An antibody Fv against shikimate kinase

The binder covers a surface of shikimate kinase made of a helical patch, where hydrophobic side chains lie among acidic ones, and a neighboring loop rich in leucine. All structures and changes in binding described here come from computation, and none has been checked by measurement.

Target sequence: MAPRVILIGPMGSGKTTIGQLVASNLGIAFRDTDHVIEERAGKSVSDIFLEDGEDEFRILEKKVLRDELLSDDTVLALGGGAPISVDAQSALRAIASPVIYLDISLATVAPRIGFNRDRPLLLHNPRGQWQTLMEARRPIYESIADSVIDVNEKSESEIVSLVLEVLK

Starting Fv: VH: QVQLVQSGAEVKKPGSSVKVSCKASGGTFNNTIVNWVRQAPGQGLEWMGGIDHNEGTTNYAQKFQGRVTITADKSTSTAYMELSSLRSEDTAVYYCARAPIYEYLKGKILSVWGQGTTVTVSS VL: QSVLTQPPSASGTPGQRVTISCSGSSSNPGSNGVNWYQQLPGTAPKLLIYDDNNMMSGVPDRFSGSKSGTSASLAISGLQSEDEADYYCAAVDDSLSEFVFGGGIKLTVL

Co-folded model of the target and the binder:
């Protein structure tokens, strides 16, 4: 049992929106590891970070990823950090399901996720943090992906068409 | 759930320094900003500064620039705030509070607070 | 340090709805999220509301937050005696590059 397709990429790359549209087009279920995490925790991912911390979130994320890689015939979107651990990378490289990386630039993602200023604000600098995180994660996304789709300056329908082409 | 445990109350003379510790228990400071906030008797909350616990970079409120030093020890999940050249108006309760670093959280959200450390500066 | 302005006090009776204001500017809070903290006497502040209107888990649903332009509000419906506390709004100030608390408001339950 395995997903039909796995979507990876950073926050704001459109994994959920594109994944839902692809799943609708294919007539199959859509699943999102962050949503499953929220169901199991009984609270939002934001509240997990605020109350429990990142380490607890990552423990749950690893368990959820393991289980969701066994989902039968789904479109599976992974949270940005879900593919990063050594074990996650090994599982994603071994899985027969196509892994598609939705590649997005800071310029495209910033307005989607409310990065309102480009200067640091009190060490809580979402633009700089996204860039630093993306620099660390990009080699991993590229190494585990079977295909890379540049989502910059493309409509949702164009991106869905590109994903469906990969699945042919 | 993470708890922040601060060092005990201090009585200091003017001109001296104080160093307050803040230790994470039941969790870590991984990918958090540890912030220091003080409250003088009968007064409001005043942000002093913070540190990215992983990277060690700091940001200080201008009022305290030059007198405050915030440091972190990743191996013990502990942050420290040192305030030098103490004056009587530095008498306050000093709190640590953590703000998680997470791409979907905007602004600085002080989600977990320490119990406070009373520092009394008297001659 | 400026400039989240709160009235110094407010009062209400049990069962009333009370609205606590926080007035700012384009640099603070500007478009930044406003957080609300409750401080009971002799205790550390506690986060109630983050990013304008998101309630922390465990906060009674009689509390709510909103923001319109650069002004934020905390509303408490069905006021109870344990709601007697100091309430602070807080946000990042873009022009100062500092985190700033409002002056605080003492809520008295009569």
């Amino acid at each position: 049992m395995a997903p039909r397709v796995i979507l990876i990429g950073p926050m704001g790359s459109g994994k959920t929106t594109i994944g839902q549209l692809v799943a609708s087009n294919l007539g199959i279920a859509f699943r999102d590891t962050d949503h499953v995490i929220e169901e199991r925790a009984g609270k939002s991912v934001s509240d997990i970070f605020l109350e429990d911390g990142e380490d607890e979130f990552r423990i749950l994320e690893k368990k959820v990823l393991r289980d969701e890689l066994l989902s039968d015939d789904t479109v599976l979107a992974l949270g940005g950090g879900a593919p990063i651990s050594v074990d996650a990378q090994s599982a994603l490289r071994a899985i027969a399901s196509p892994v598609i990386y939705l590649d997005i630039s800071l310029a495209t993602v910033a307005p989607r996720i409310g990065f309102n200023r480009d200067r640091p604000l009190l060490l809580h600098n979402p633009r700089g943090q996204w860039q630093t995180l993306m620099e660390a994660r990009r080699p991993i996304y590229e190494s585990i992906a079977d295909s890379v789709i540049d989502v910059n300056e493309k409509s949702e329908s164009e991106i869905v068409s590109l994903v469906l082409e990969v699945l042919k | 759930q993470v708890q922040l445990v601060q060092s005990g109350a201090e009585v200091k003379k003017p001109g001296s320094s104080v160093k307050v510790s803040c230790k994470a228990s039941g969790g870590t400071f991984n990918n958090t900003i540890v912030n220091w906030v003080r409250q003088a008797p009968g007064q409001g909350l005043e942000w002093m500064g913070g540190i990215d616990h992983n990277e060690g970079t700091t940001n200080y409120a201008q009022k305290f620039q030059g007198r405050v030093t915030i440091t972190a020890d990743k191996s013990t999940s502990t942050a420290y705030m040192e305030l030098s050249s103490l004056r009587s108006e530095d008498t306050a309760v000093y709190y640590c509070a953590r703000a998680p670093i997470y791409e979907y959280l905007k602004g600085k959200i002080l989600s977990v607070w320490g119990q406070g450390t009373t520092v009394t500066v008297s001659s | 340090q400026s400039v989240l302005t709160q009235p110094p006090s407010a009062s209400g009776t049990p069962g009333q709805r009370v609205t606590i204001s926080c007035s700012g500017s384009s640099s603070n809070p500007g478009s930044n999220g406003v957080n609300w903290y409750q401080q009971l006497p002799g205790t550390a502040p506690k986060l109630l509301i983050y990013d304008d209107n998101n309630m922390m888990s465990g906060v009674p649903d009689r509390f709510s937050g909103s923001k319109s332009g650069t002004s934020a509000s905390l509303a408490i419906s069905g006021l109870q005696s344990e709601d007697e506390a100091d309430y602070y709004c807080a946000a990042v100030d873009d022009s100062l590059s500092e985190f700033v608390f409002g002056g605080g408001i003492k809520l008295t339950v009569l």

Numbering is sequential along each chain and follows no antibody scheme. At the start, heavy CDR-H3 lies across target Phe49 and Leu50, with light CDR-L2 beside it. CDR-H1 hydrogen-bonds to target Glu54 and Asp55, while CDR-H2 and CDR-L3 meet the loop at target Leu121 to Leu123. Each trial modifies the best design so far, called the incumbent, and is compared with it.

Trial 1. Light Met55Arg/Met56Leu changes two CDR-L2 residues: Met55 grazes target Asp47, and Met56 rests on target Leu50 and Glu51. The variant's predicted affinity rises above the incumbent's, and both substitutions are kept. The new side chains meet the same partners. Light Ser57 gains contact with target Asp47 and light Ser97 with target Leu122, while CDR-H3 gives up some packing. The interface may settle more favorably, but neither substitution can be credited alone.

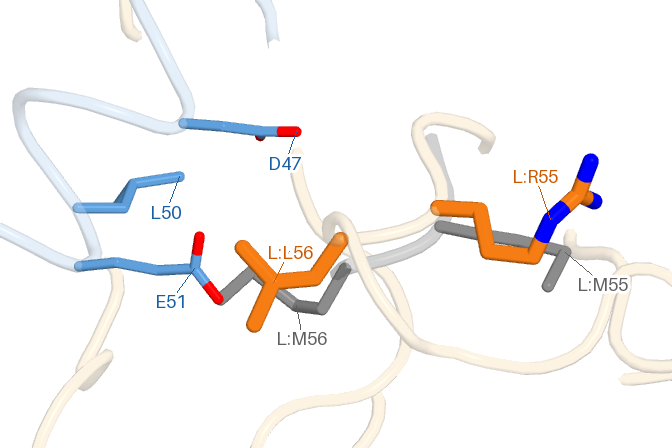
Light Met55Arg/Met56Leu, with old side chains in gray, new ones in orange, and target Asp47, Leu50 and Glu51 in blue. Throughout, dashed lines are the polar contacts of just the one model drawn; only those that persist from model to model count as bonds in the text.

Trial 2. Light Tyr50Asn/Glu98Trp replaces a framework tyrosine that packs against target Ser46 and Leu50 and hydrogen-bonds to Asp47, along with a CDR-L3 glutamate that brushes target Leu122. Predicted binding is far worse than the incumbent's, and the pair is dropped. Light Asn50 scarcely reaches target Leu50, and light Trp98 finds no lasting partner. Asparagine is probably too short to supply the tyrosine's packing and hydrogen bond, although the tryptophan may share the blame.

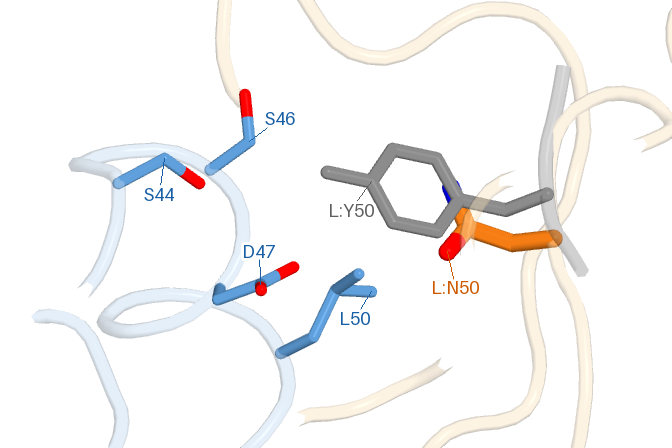
Light Tyr50Asn beside target Ser46, Asp47 and Leu50.

Trial 3. Heavy Pro100Tyr/Lys108Ser alters CDR-H3, where the proline sits on target Phe49 and Leu50 and the lysine lies against target His124. The computed effect on binding is a reduction, so the incumbent stands. Heavy Tyr100 keeps target Phe49 and hydrogen-bonds to Glu54 but leaves Leu50, while heavy Ser108 makes no stable contact. Lost packing at either site, or loss of proline's restraint on the loop, could outweigh the new bond.

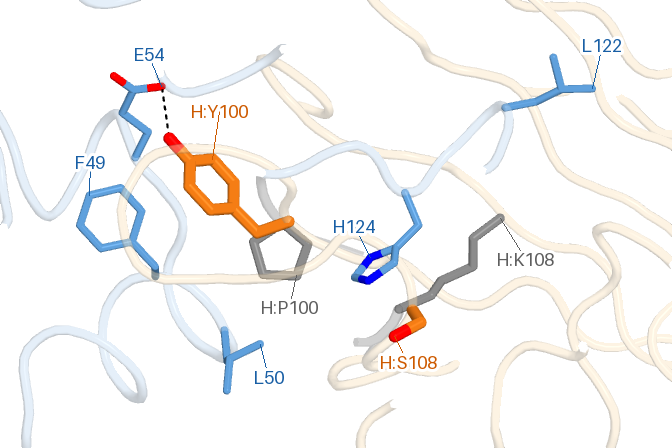
Heavy Pro100Tyr/Lys108Ser with target Phe49, Leu50, Glu54 and His124.

Trial 4. Heavy Glu103Tyr/Leu105Thr replaces CDR-H3 residues that touch target Met11 and Leu50, respectively. With these substitutions, predicted affinity falls, and neither is kept. Heavy Tyr103 has no settled contact, and heavy Thr105 hydrogen-bonds to target His124 instead of covering Leu50. That polar contact seems a poor exchange for the lost packing, though removing the glutamate's charge may also matter.

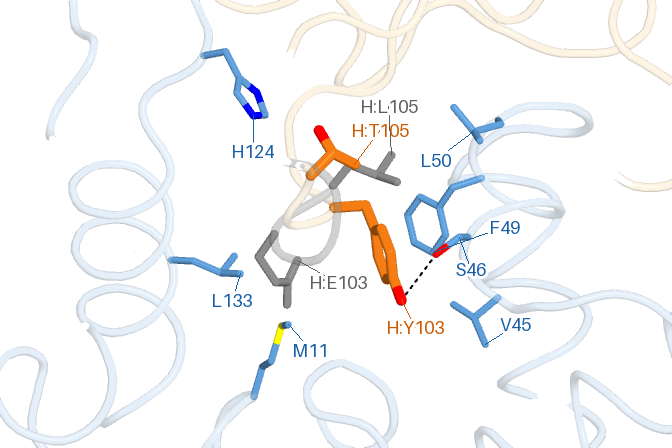
Heavy Glu103Tyr/Leu105Thr with target Met11, Leu50 and His124.

Trial 5. Heavy Ser111Trp changes a CDR-H3 serine that lies against target Leu50 and hydrogen-bonds to its backbone. Modeling suggests that the substitution greatly loosens binding, and the incumbent stays. The tryptophan cannot be placed reliably, so its contacts are unknown. A plausible reading is that this snug site has no room for an indole ring, and the serine hydroxyl is lost as well.

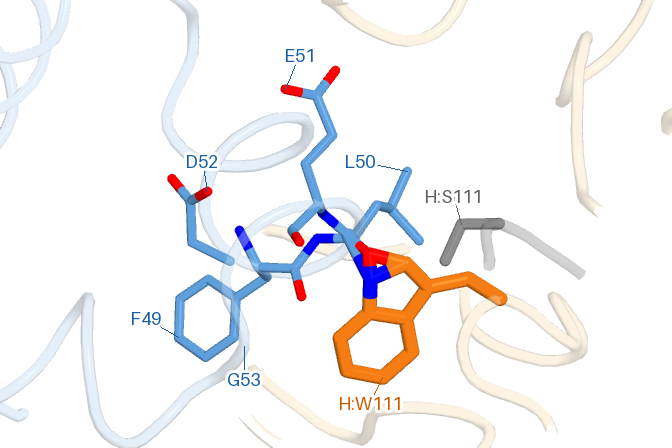
Heavy Ser111Trp near target Phe49, Leu50 and Glu51.

Trial 6. Heavy Thr28Ala/Lys108Trp replaces a CDR-H1 threonine that hydrogen-bonds to target Asp55 and the CDR-H3 lysine against target His124. This variant's affinity is predicted to exceed the incumbent's, and both substitutions carry forward. Heavy Trp108 packs against target Leu123 and hydrogen-bonds to its backbone. Heavy Ala28 has no regular partner, and light Asn32 loses its bond to target Arg119. A large ring with a hydrogen-bond donor plausibly suits the leucine-rich loop, but the tryptophan is not tested alone.

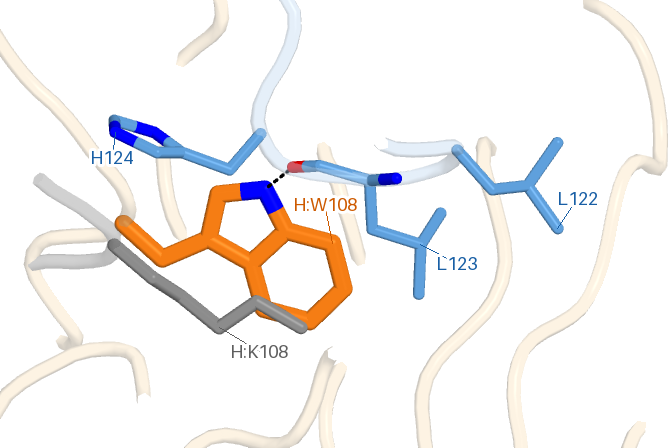
Heavy Lys108Trp beside target Leu122, Leu123 and His124.

Trial 7. Light Asp94Val changes a CDR-L3 aspartate in slight contact with target Leu121. Computed binding is on par with that of the incumbent, which is retained. The valine packs against target Arg119 and Leu121. Its added nonpolar contact may merely offset the removal of a negative charge near the arginines of this target loop.

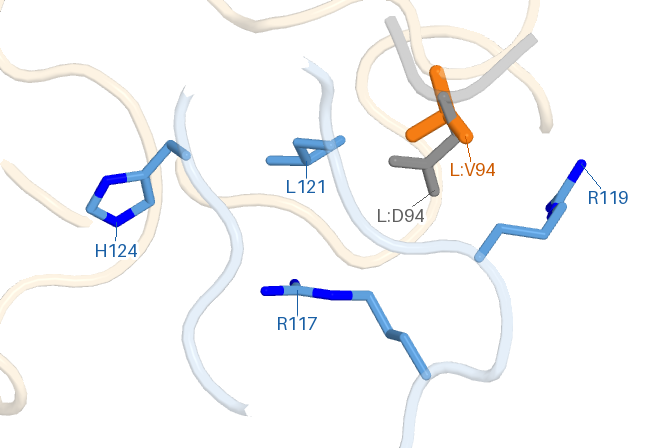
Light Asp94Val with target Arg117, Arg119 and Leu121.

Trial 8. Heavy Tyr102Ser replaces a CDR-H3 ring that rests on target Val45 and Phe49. The predicted effect on binding is an improvement, and the variant becomes the incumbent. The serine keeps only the Phe49 contact, but its neighbors gain. Heavy Glu103 leaves target Met11 to form a salt bridge with Arg58 and pack against Leu133, and heavy Tyr104 hydrogen-bonds to target Asp34. The smaller residue probably lets the loop seat these neighbors better.

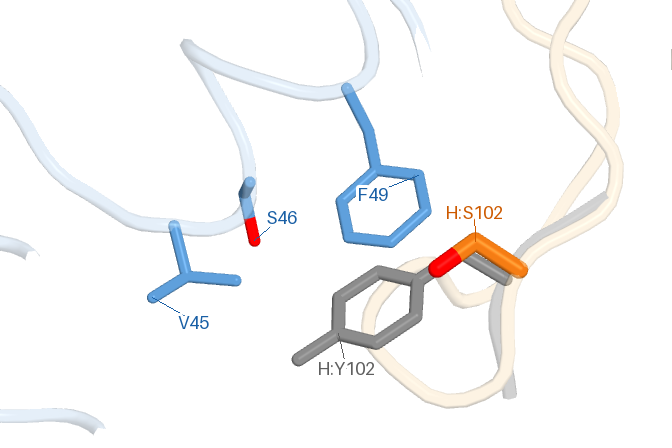
Heavy Tyr102Ser beside target Val45, Ser46 and Phe49.

Trial 9. Light Ser31Thr adds a methyl group to a CDR-L1 residue that skims target Arg117. Predicted affinity stays where it was, and the serine remains. Threonine makes the same marginal contact, so the extra methyl appears to have little to engage.

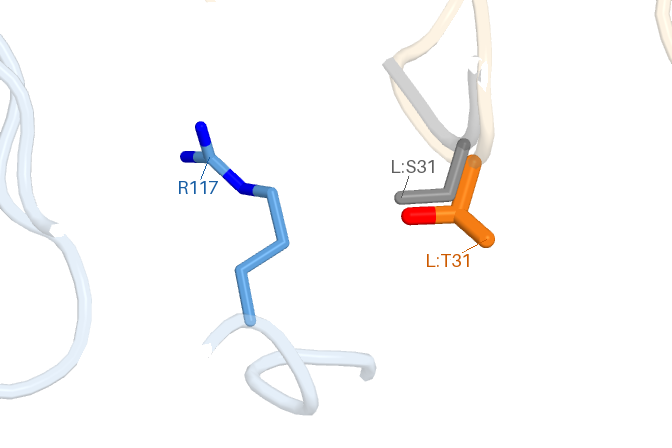
Light Ser31Thr near target Arg117.

Trial 10. Heavy Asn30Arg/light Tyr50His changes a CDR-H1 asparagine bonded to target Asp55 and the framework tyrosine that meets target Ser46, Asp47 and Leu50. The modeled complex suggests essentially unchanged binding, so the incumbent stands. Heavy Arg30 forms salt bridges with target Glu54 and Asp55. Light His50 loses target Ser46 but preserves the Asp47 bond and Leu50 packing, which asparagine does not. Histidine may be an adequate stand-in, or the new salt bridges may mask a cost.

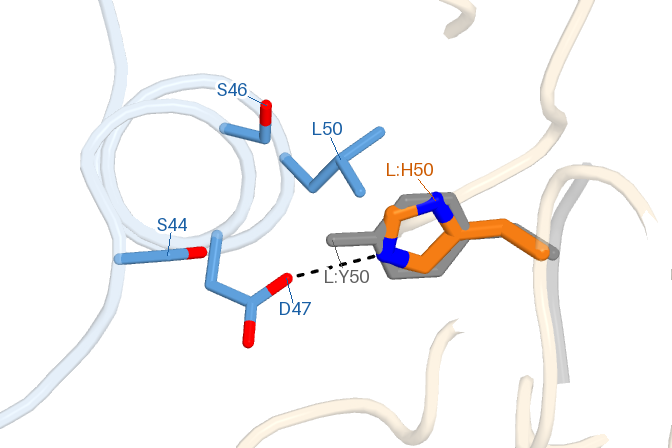
Light Tyr50His beside target Ser46, Asp47 and Leu50.

Trial 11. Heavy Thr58Asn/light Ser26Asn alters a CDR-H2 threonine that grazes target Leu122 and Leu123 and a CDR-L1 serine with no consistent contact. The variant's predicted affinity stays level with the incumbent's, and it is not adopted. Heavy Asn58 brushes only target Leu123, light Asn26 remains unengaged, and heavy Asn30 loses its bond to target Asp55. Both substituted sites seem too peripheral to matter much.

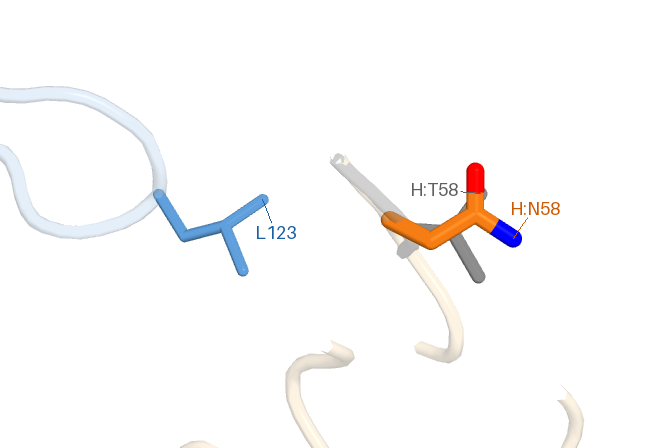
Heavy Thr58Asn near target Leu123.

Trial 12. Heavy Thr57Ala/Arg98Tyr replaces a CDR-H2 threonine lying on target Leu122 and Leu123 and a CDR-H3 arginine that hydrogen-bonds to the backbone of target Phe49 and Leu50. Binding is expected to match that of the incumbent, which stays. Heavy Ala57 retains only a faint touch on target Leu123, while heavy Tyr98 keeps the bond to target Phe49 and packs against Leu50. The ring's packing may compensate for what is lost.

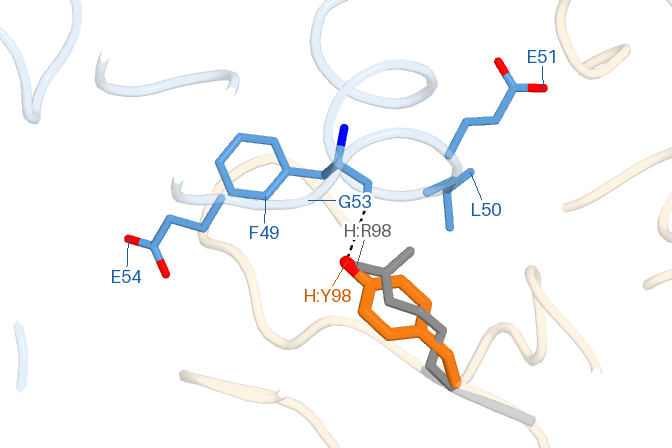
Heavy Arg98Tyr with target Phe49, Leu50 and Glu54.

Trial 13. Heavy Leu105Gly/light Val92Gln changes the CDR-H3 leucine covering target Ser46 and Leu50 and a CDR-L3 valine just in reach of target Leu121 and His124. The computed effect is reduced binding, and the pair is discarded. Heavy Gly105 holds no contact, while light Gln92 lies against target His124. As in trial 4, uncovering target Leu50 is a likely cost, although both trials include a second substitution.

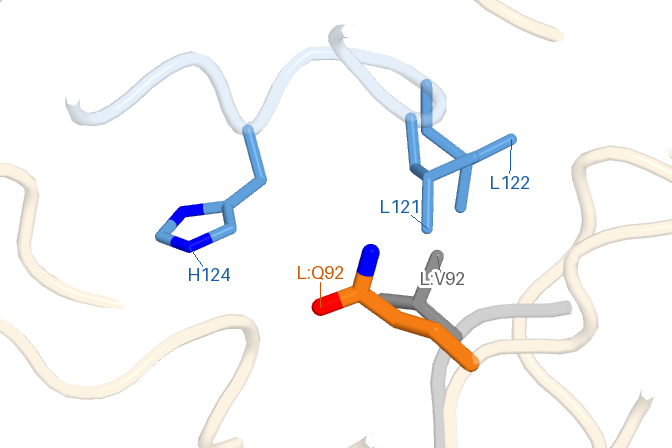
Light Val92Gln beside target Leu121, Leu122 and His124.

Trial 14. Heavy Thr58Ser trims the CDR-H2 threonine at the fringe of target Leu122 and Leu123. Modeled affinity holds about steady, and the threonine is retained. Serine just brushes target Leu122, which supports the inference from trial 11 that this position contributes little.

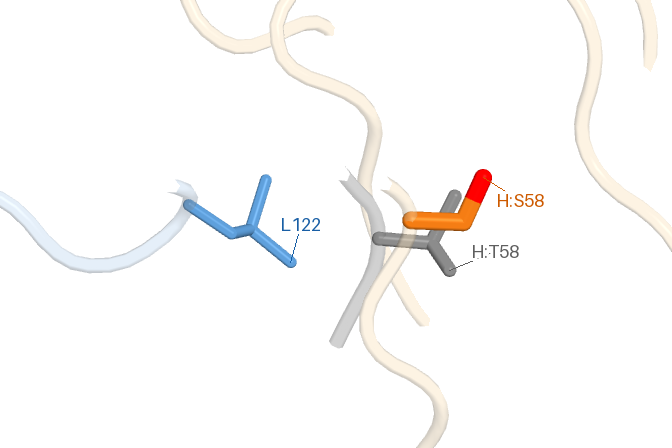
Heavy Thr58Ser near target Leu122.

Trial 15. Heavy Asn30Gln/light Ser97Ile changes the CDR-H1 asparagine bonded to target Asp55 and a CDR-L3 serine that skims target Leu121. The modeled complex suggests no real change in binding, and the incumbent remains. Heavy Gln30 only grazes target Asp55, while light Ile97 packs against target Leu121. The lost bond and added packing may cancel, or both may be minor.

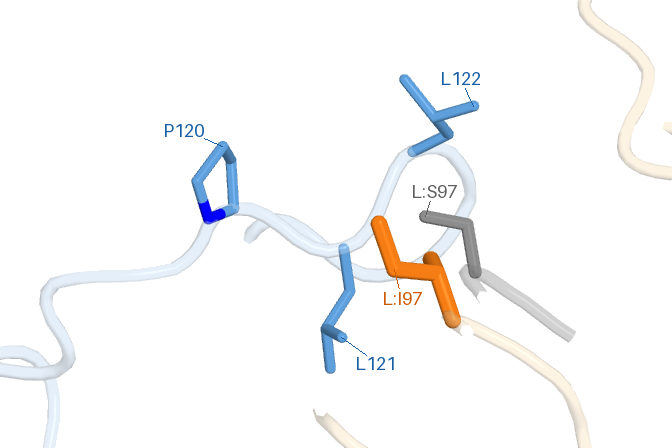
Light Ser97Ile beside target Pro120, Leu121 and Leu122.

The best design overall is the trial 8 variant, carrying heavy Thr28Ala/Tyr102Ser/Lys108Trp and light Met55Arg/Met56Leu. It is predicted to bind far better than the start, and its interface is modeled with confidence.

Final Fv: VH: QVQLVQSGAEVKKPGSSVKVSCKASGGAFNNTIVNWVRQAPGQGLEWMGGIDHNEGTTNYAQKFQGRVTITADKSTSTAYMELSSLRSEDTAVYYCARAPISEYLKGWILSVWGQGTTVTVSS VL: QSVLTQPPSASGTPGQRVTISCSGSSSNPGSNGVNWYQQLPGTAPKLLIYDDNNRLSGVPDRFSGSKSGTSASLAISGLQSEDEADYYCAAVDDSLSEFVFGGGIKLTVL

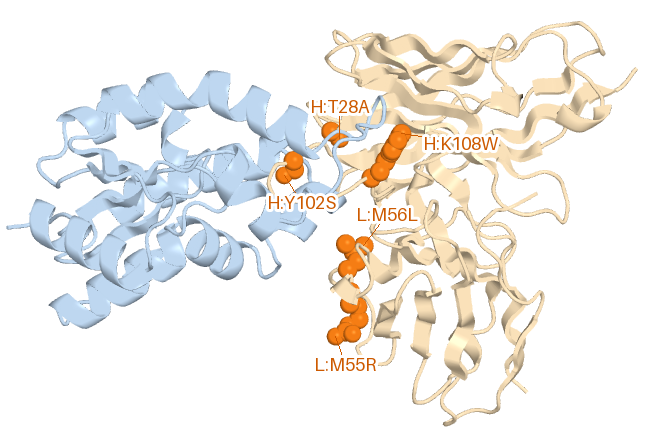
The whole final complex, with the target in pale blue, the binder in pale orange, and side chains that differ from the start as orange spheres.

The predictions favor a binder that encloses target Phe49 and Leu50. Heavy Pro100, Leu105 and Ile109 and light Leu56 supply nonpolar packing, while heavy Arg98 and Ser111 hydrogen-bond to the target backbone. Light position 50 appears to need a ring that can also bond to target Asp47, such as tyrosine or possibly histidine.

Within CDR-H3, the models prefer a small serine at heavy position 102. Next to it, heavy Glu103 pairs with target Arg58 and Arg137, and heavy Tyr104 bonds to target Asp34 while packing among Met11, Val45, Phe49 and Phe57. Against target Leu123 and His124, a large aromatic residue at heavy position 108 looks favorable, though the evidence comes from paired substitutions.

The predictions argue against bulk at heavy position 111 and, less directly, against a short polar residue at light position 50, tyrosine in place of heavy Pro100, or shrinking heavy Leu105. Variants that add salt bridges at heavy position 30 or hydrophobic contact at light positions 94 and 97 bring no net predicted gain, so the fit around the target's central hydrophobic patch takes priority over extra contacts at the rim.